A binder to this site on phosphoribosyl-AMP cyclohydrolase has to meet several kinds of chemistry at once. A helix, neighbouring strands and short loops place nonpolar side chains among glutamates, lysines and exposed backbone groups. The problem is to cover the nonpolar surface without leaving polar groups stripped of water and unpaired.

Target sequence: MNKLSDYITFNSDGLVPVIAQEYKSNIVLMLAYASKEALDYTVETGKATYFSRSRNKIWCKGEESGNYQQIVDIRIDCDNDTVLYIVKLMGLKAACHTGHKSCFYTSYKENSLIENDKKLYFSPEDVYKK

The starting binder is a nanobody of 122 residues: EVQLLESGGGEVQPGGSLRLSCAASGFEVLYNVMSWYRQAPGKQREWVSTILVLGNTRYAESVKGRFTISRDNAKNTLYLQMSSLRAEDTAVYYCAKLEYGFSLPGPIVGSWGQGTLVTVKP

In silico complex, binder last:
Amino acid sequence: MNKLSDYITFNSDGLVPVIAQEYKSNIVLMLAYASKEALDYTVETGKATYFSRSRNKIWCKGEESGNYQQIVDIRIDCDNDTVLYIVKLMGLKAACHTGHKSCFYTSYKENSLIENDKKLYFSPEDVYKK
Amino acid sequence: EVQLLESGGGEVQPGGSLRLSCAASGFEVLYNVMSWYRQAPGKQREWVSTILVLGNTRYAESVKGRFTISRDNAKNTLYLQMSSLRAEDTAVYYCAKLEYGFSLPGPIVGSWGQGTLVTVKP
């Protein structure tokens, strides 16, 4: 079999870590996990799909909202135990539930945590005002 | 607005070749799952071939080895190279942009072209 998932070394939970990186800018957007099923769905659809450990099921991030991550390329690390999704951000162009483009918007500097990216592509409070 | 415009159909003798083109606008062919379908007179529309975002190709058994699906990102165009044509290949051929939803049992066609007629003489 020549599926992407046939080449992957999954961890003991049947998952592989996946990094999402924005196409051209090379901004690291997020880290999540994927099962065999999530990888297979990603290849089939061209939409980045992960495994939600909290919901114990696969999850195509943003599919219903239109804020999905369109696959441009998939790369595998030298040990075949980490996957890199190269993606274009569609819709509101935020990869993080906080409204930030990247989940890595906080820096450790001088013994403190400092927000390094204050731009919000949507407001979480606007979603939950009521 | 998504538009799909097929061309390249016509009449051909058995064993002949044709290349169909599907010019797309409103989206990028390279980043979408694209398919060809066909409909012979009096029959239901049937799947012919699909190309996935990462370039994997799939074919109906009836056309495997004779047809080749491809695309050109610079021209935003999908192709179907048909060779060794047979009378049973006579049909209107449709370009399709597939849509996926997690709650759906499989892909659906989100957009159709108008079709191009291929006639293989008996």
């Amino acid at each position: 079999m020549n599926k992407l998932s046939d080449y992957i070394t999954f961890n003991s939970d049947g998952l592989v870590p996946v990094i999402a990186q924005e196409y051209k800018s090379n901004i690291v957007l997020m880290l999540a996990y994927a099962s065999k099923e999530a990888l297979d769905y990603t290849v089939e659809t061209g939409k980045a799909t992960y495994f939600s450990r909290s919901r114990n099921k696969i999850w195509c991030k943003g599919e219903e909202s239109g804020n999905y991550q369109q696959i441009v390329d998939i790369r595998i690390d030298c040990d075949n135990d980490t996957v890199l999704y190269i993606v274009k951000l569609m819709g509101l162009k935020a990869a993080c539930h906080t409204g930030h483009k990247s989940c890595f918007y906080t820096s450790y500097k001088e013994n403190s945590l400092i927000e390094n990216d204050k731009k919000l592509y949507f407001s979480p409070e606007d979603v939950y005002k009521k | 607005e998504v538009q799909l415009l097929e061309s390249g159909g016509g009449e051909v003798q058995p064993g002949g070749s044709l290349r169909l083109s599907c010019a797309a606008s409103g989206f990028e062919v390279l980043y979408n799952v694209m398919s060809w379908y066909r409909q012979a007179p009096g029959k239901q529309r049937e799947w012919v071939s699909t190309i996935l975002v990462l370039g994997n190709t799939r074919y109906a058994e009836s056309v495997k080895g004779r047809f080749t699906i491809s695309r050109d990102n610079a021209k935003n165009t999908l192709y179907l190279q048909m060779s060794s044509l047979r009378a049973e290949d006579t049909a209107v051929y449709y370009c399709a942009k597939l849509e996926y939803g997690f709650s759906l049992p499989g892909p659906i066609v989100g957009s159709w072209g108008q079709g191009t007629l291929v006639t293989v003489k008996p």

Numbering is sequential along each chain and follows no antibody scheme. All structures and binding changes here are computed, not measured in the laboratory. Each round edits the template, meaning the best design so far.

## Round 1: Y31R and F102K

For Y31R with F102K, the prediction is much weaker binding than the template's. In the template, Y31 of binding loop CDR1 lies against target Q70, V72 and K88, while F102 of CDR3 rests on target Y41 and I58. The variant cannot be placed reliably on the target. Replacing two packed rings with charges is plausibly costly, but their effects cannot be separated.

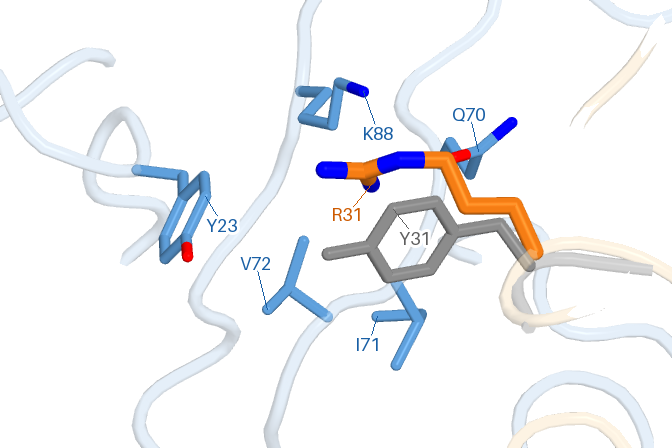
Y31R, overlaid on the template's pose, near target Y23, Q70, V72 and K88, with the old side chain gray, the new one orange and target residues blue. Each close-up shows one of several predicted models, with close polar atoms joined by dashes; a bond that most other predictions lack is treated as absent in the text.

## Round 2: F102V

Predicted binding after F102V is far better than the template's, and the edit is carried forward. Valine keeps the packing against target Y41 and I58 and the backbone hydrogen bonds to target Y41 and E63. Next door, binder G101 gains a backbone hydrogen bond to target Y41. The smaller, β-branched side chain may let the loop's backbone settle more favorably.

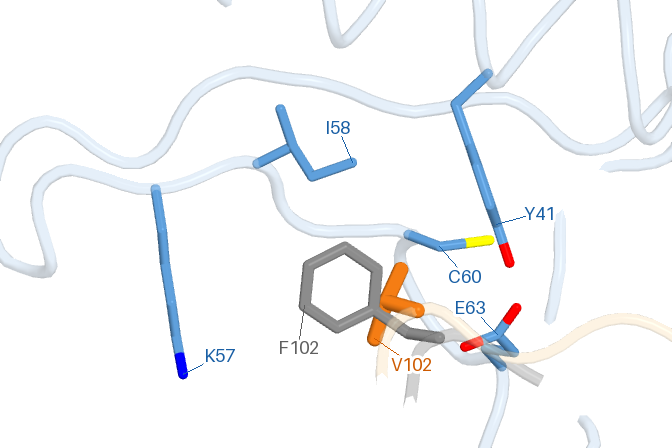
F102V beside target Y41, I58, C60 and E63.

## Round 3: N56I

With N56I, modelled binding improves, and the edit joins the template. At this CDR2 position, both asparagine and isoleucine only graze target V43, so the contacts do not explain the gain.

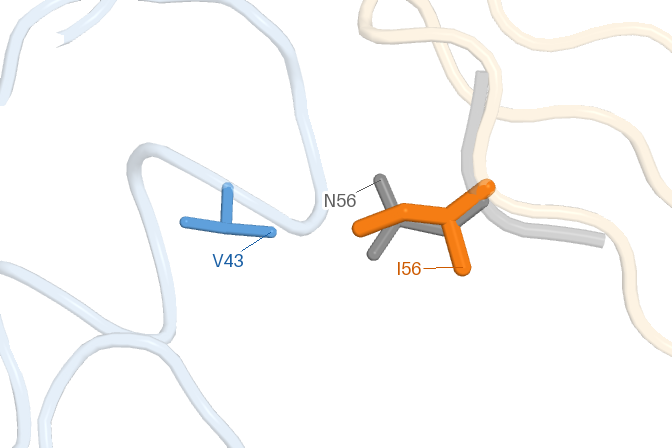
N56I beside target V43.

## Round 4: Y31N and V53W

Y31N with V53W appears highly detrimental to predicted binding. The template's Y31 contacts target Q70 and K88, with a backbone hydrogen bond to the former, and V53 in CDR2 sits against target G46. The variant yields no trustworthy arrangement. Asparagine offers less packing surface, and tryptophan may be too large against a glycine's backbone; either or both could be responsible.

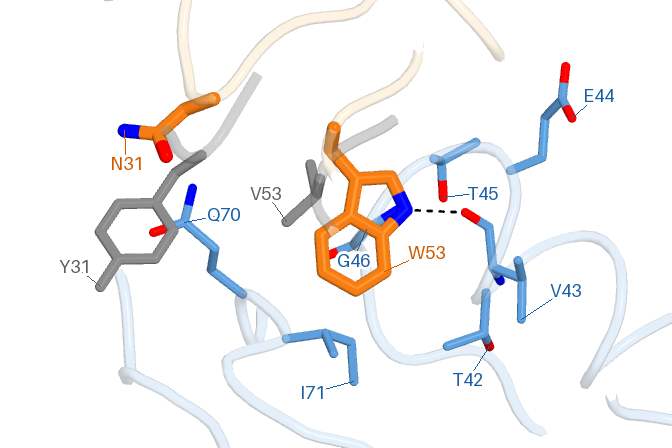
V53W and Y31N with target T42 through G46, Q70 and I71.

## Round 5: L30R and V102F

For L30R with V102F, computed binding is greatly weakened relative to the template. L30 in CDR1 has no consistent partner, and arginine merely brushes target V72. Phenylalanine at 102 adds contacts with target W59 and C60 but lacks valine's backbone hydrogen bonds to target Y41 and E63. The result agrees with round 2 and suggests that touching more residues need not mean fitting better, although L30R may contribute.

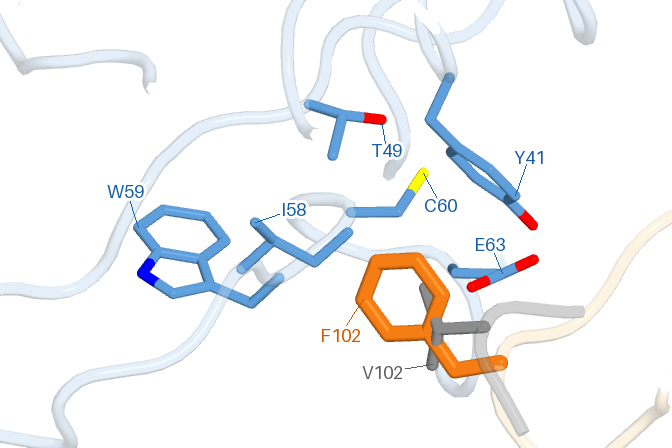
V102F among target Y41, I58, W59, C60 and E63.

## Round 6: L52Y

Binding after L52Y is predicted to be worse than the template's. L52 in CDR2 leans on target V43, whereas tyrosine lies against target E44. Binder V53 gains a backbone hydrogen bond with E44 and packing on that helix, but binder R58 loses its salt bridge to E44. Binder V33 and Y31 also lose target T45 and K88, respectively. The larger ring seems to shift the interface at a net cost.

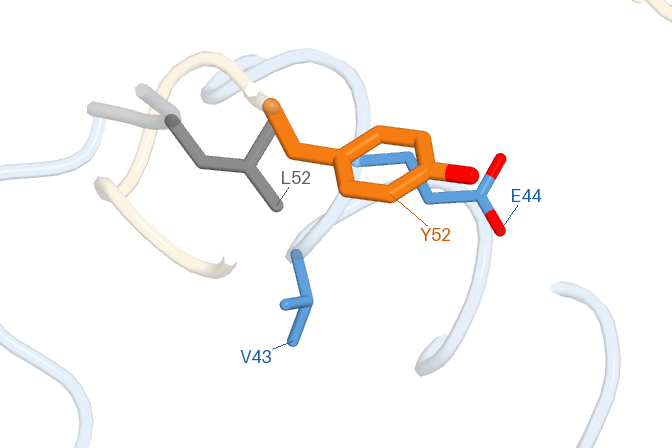
L52Y beside target V43 and E44.

## Round 7: V33Y

When the edit is V33Y, expected binding worsens sharply. V33 in CDR1 fits against target T45 on the helix, and with tyrosine no dependable binding geometry emerges. A space suited to valine probably cannot hold an aromatic ring.

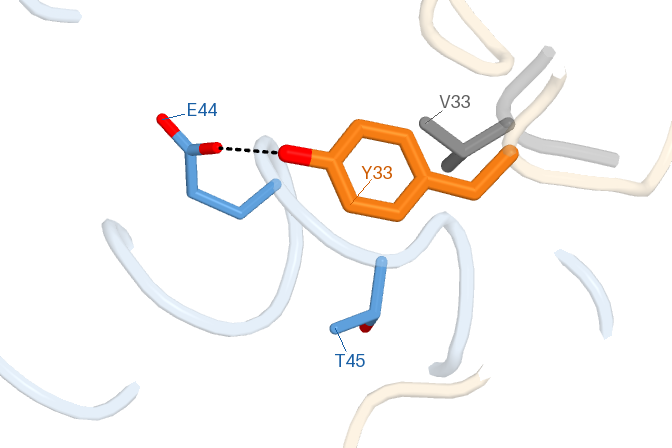
V33Y beside target E44 and T45.

## Round 8: R58Y

R58Y appears very harmful to modelled binding. R58 in CDR2 forms a salt bridge with target E44, while tyrosine finds no lasting contact. Losing the glutamate's positive partner is the likely cause.

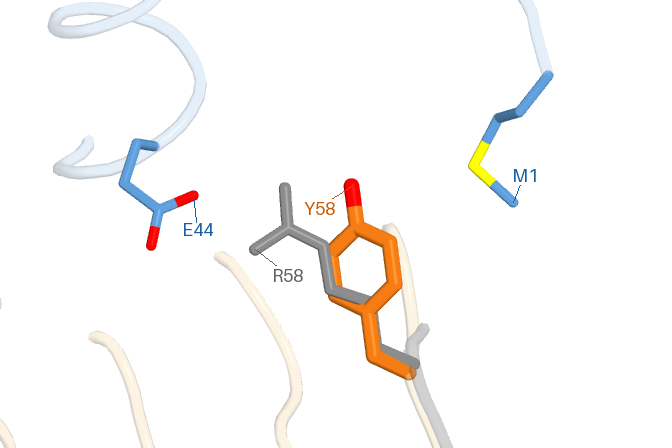
R58Y with target M1 and E44.

## Round 9: R58D and Y100H

For R58D with Y100H, the prediction is far weaker binding than the template's. Both original residues engage target E44, R58 by its salt bridge and Y100 in CDR3 by a hydrogen bond and packing. The variant's position on the target is uncertain. Aspartate could repel the glutamate and histidine may lack tyrosine's reach, but this round isolates neither.

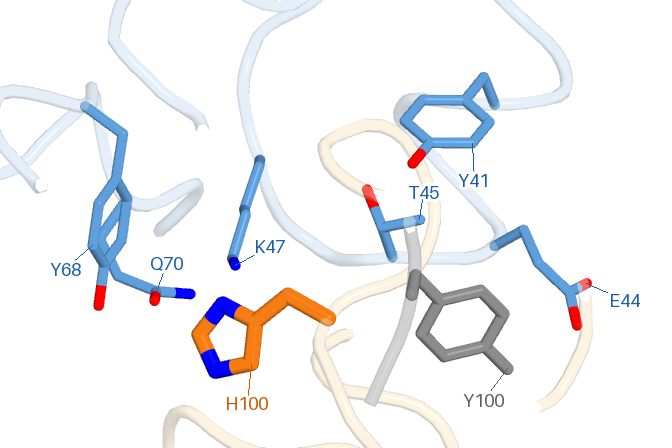
Y100H, overlaid on the template's pose, near target Y41, E44, T45 and K47.

## Round 10: L52I and G101R

Predicted binding after L52I and G101R is better than the template's, and both edits are kept. Isoleucine preserves leucine's contact with target V43. Arginine in CDR3 retains glycine's backbone hydrogen bond to target Y41 and adds packing against target E63, as does binder V102. This may outweigh arginine's closeness to the like charge of target K47, though either edit could supply the gain.

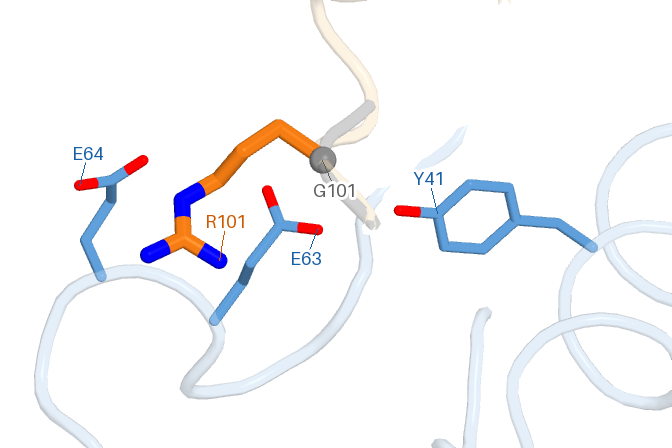
G101R beside target Y41, E63 and E64.

## Round 11: R101K

With R101K, computed binding roughly holds, and the template keeps arginine. Lysine maintains the backbone bond to target Y41 and the packing on target E63, without the close approach to target K47. Either long, positive side chain seems to serve.

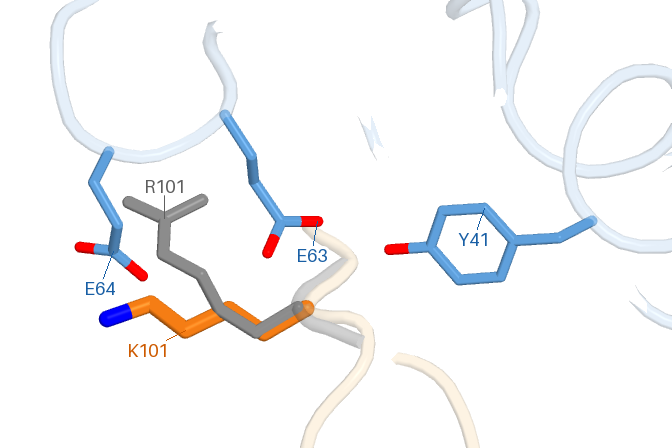
R101K beside target Y41, E63 and E64.

## Round 12: Y100N

Y100N appears strongly detrimental to predicted binding. Tyrosine spans target Y41, E44 and T45 and hydrogen-bonds to E44. Asparagine still touches Y41 and T45 but loses both interactions with the glutamate. Its amide can donate hydrogen bonds, so the shortfall is probably one of reach and surface.

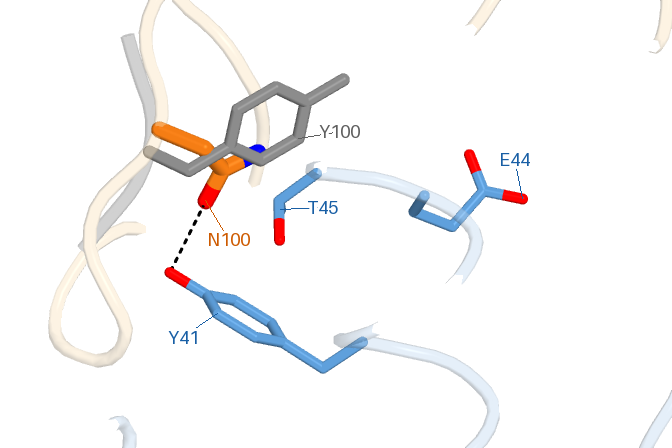
Y100N beside target Y41, E44 and T45.

## Round 13: Y31F

For Y31F, modelled binding is essentially unchanged, and the template retains tyrosine. Phenylalanine stays against target Q70 but no longer meets target K88. The hydroxyl and the lysine contact therefore seem dispensable while the ring remains.

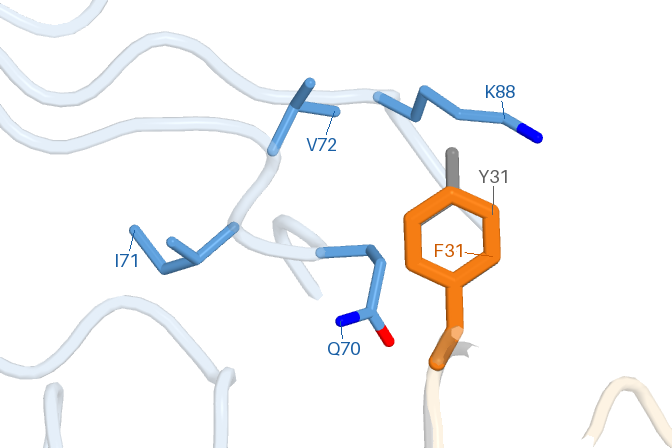
Y31F beside target Q70, I71, V72 and K88.

## Round 14: R101Y

Binding after R101Y is expected to be worse than the template's. Tyrosine keeps the backbone bond to target Y41 and the contact with target E63, so lost contacts do not account for the decline. Since lysine is tolerated, positive charge near that glutamate may help even without a salt bridge.

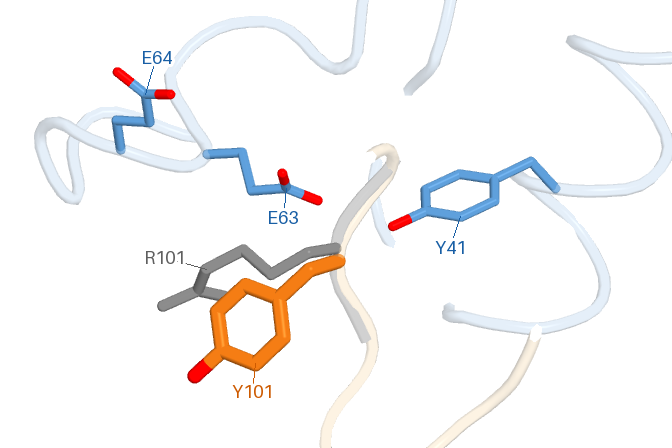
R101Y beside target Y41, E63 and E64.

## Round 15: R58K

When the edit is R58K, predicted binding stays about level, and the template is unchanged. Lysine reproduces the salt bridge with target E44. Set beside R58Y, this suggests that the charge matters more than arginine's particular shape.

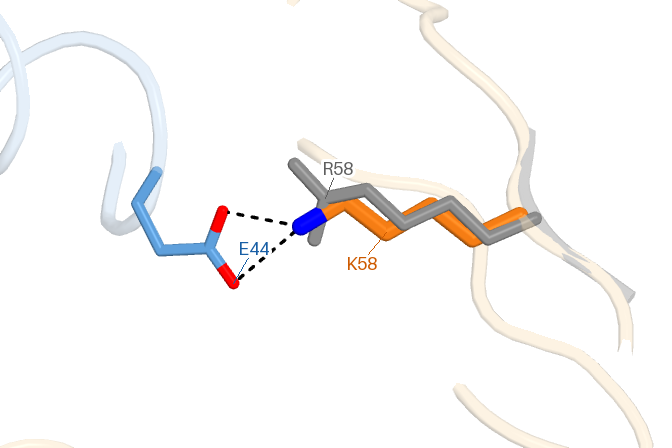
R58K beside target E44.

## Round 16: L54R

L54R appears severely damaging to computed binding. L54 in CDR2 nestles against the target's strand residues I71 and I74, and the arginine variant has no convincing bound position. Two isoleucine side chains offer nothing to replace the water around a charge, which plausibly explains the loss.

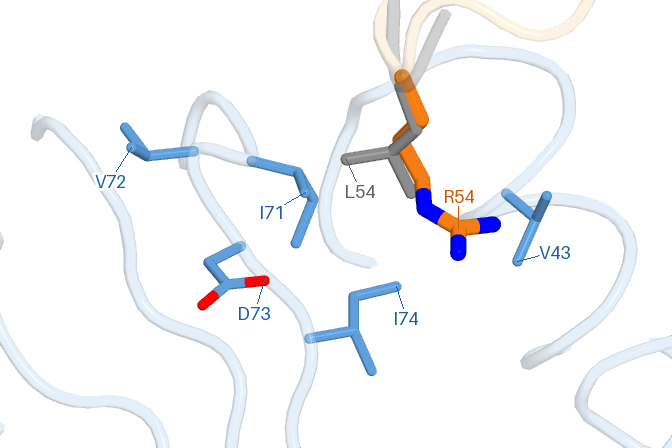
L54R, overlaid on the template's pose, near target V43 and I71 through I74.

## What the site favors

The best design carries L52I, N56I, G101R and F102V. Its interface is confidently modelled, and it is predicted to bind far better than the start.

Final sequence: EVQLLESGGGEVQPGGSLRLSCAASGFEVLYNVMSWYRQAPGKQREWVSTIIVLGITRYAESVKGRFTISRDNAKNTLYLQMSSLRAEDTAVYYCAKLEYRVSLPGPIVGSWGQGTLVTVKP

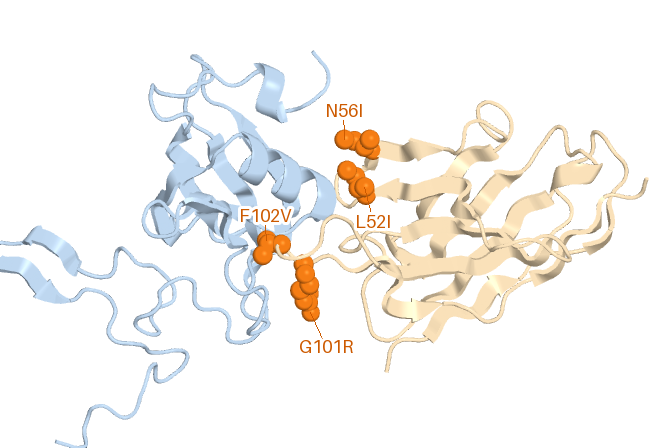
The whole final complex, with the target pale blue, the binder pale orange and side chains that differ from the start as orange spheres.

The predictions favor a binder that engages target E44 twice, with arginine or lysine at binder position 58 and tyrosine at 100. Further along CDR3, they favor a long, positive residue at 101 beside target E63 and a compact valine at 102, both with backbone hydrogen bonds to target Y41.

Around these polar contacts, they favor modest nonpolar side chains: valine at 33 against target T45, isoleucine or leucine at 52 against target V43, and leucine at 54 against target I71 and I74. Valine at 53 is retained, though never tested alone. Tyrosine or phenylalanine serves at 31, and isoleucine is preferred to asparagine at 56 for unclear reasons. The changes to avoid, by these predictions, are aromatic bulk at 33, 52 or 102, a charge at 54, a short side chain at 100, and loss of the positive charge at 58 or 101.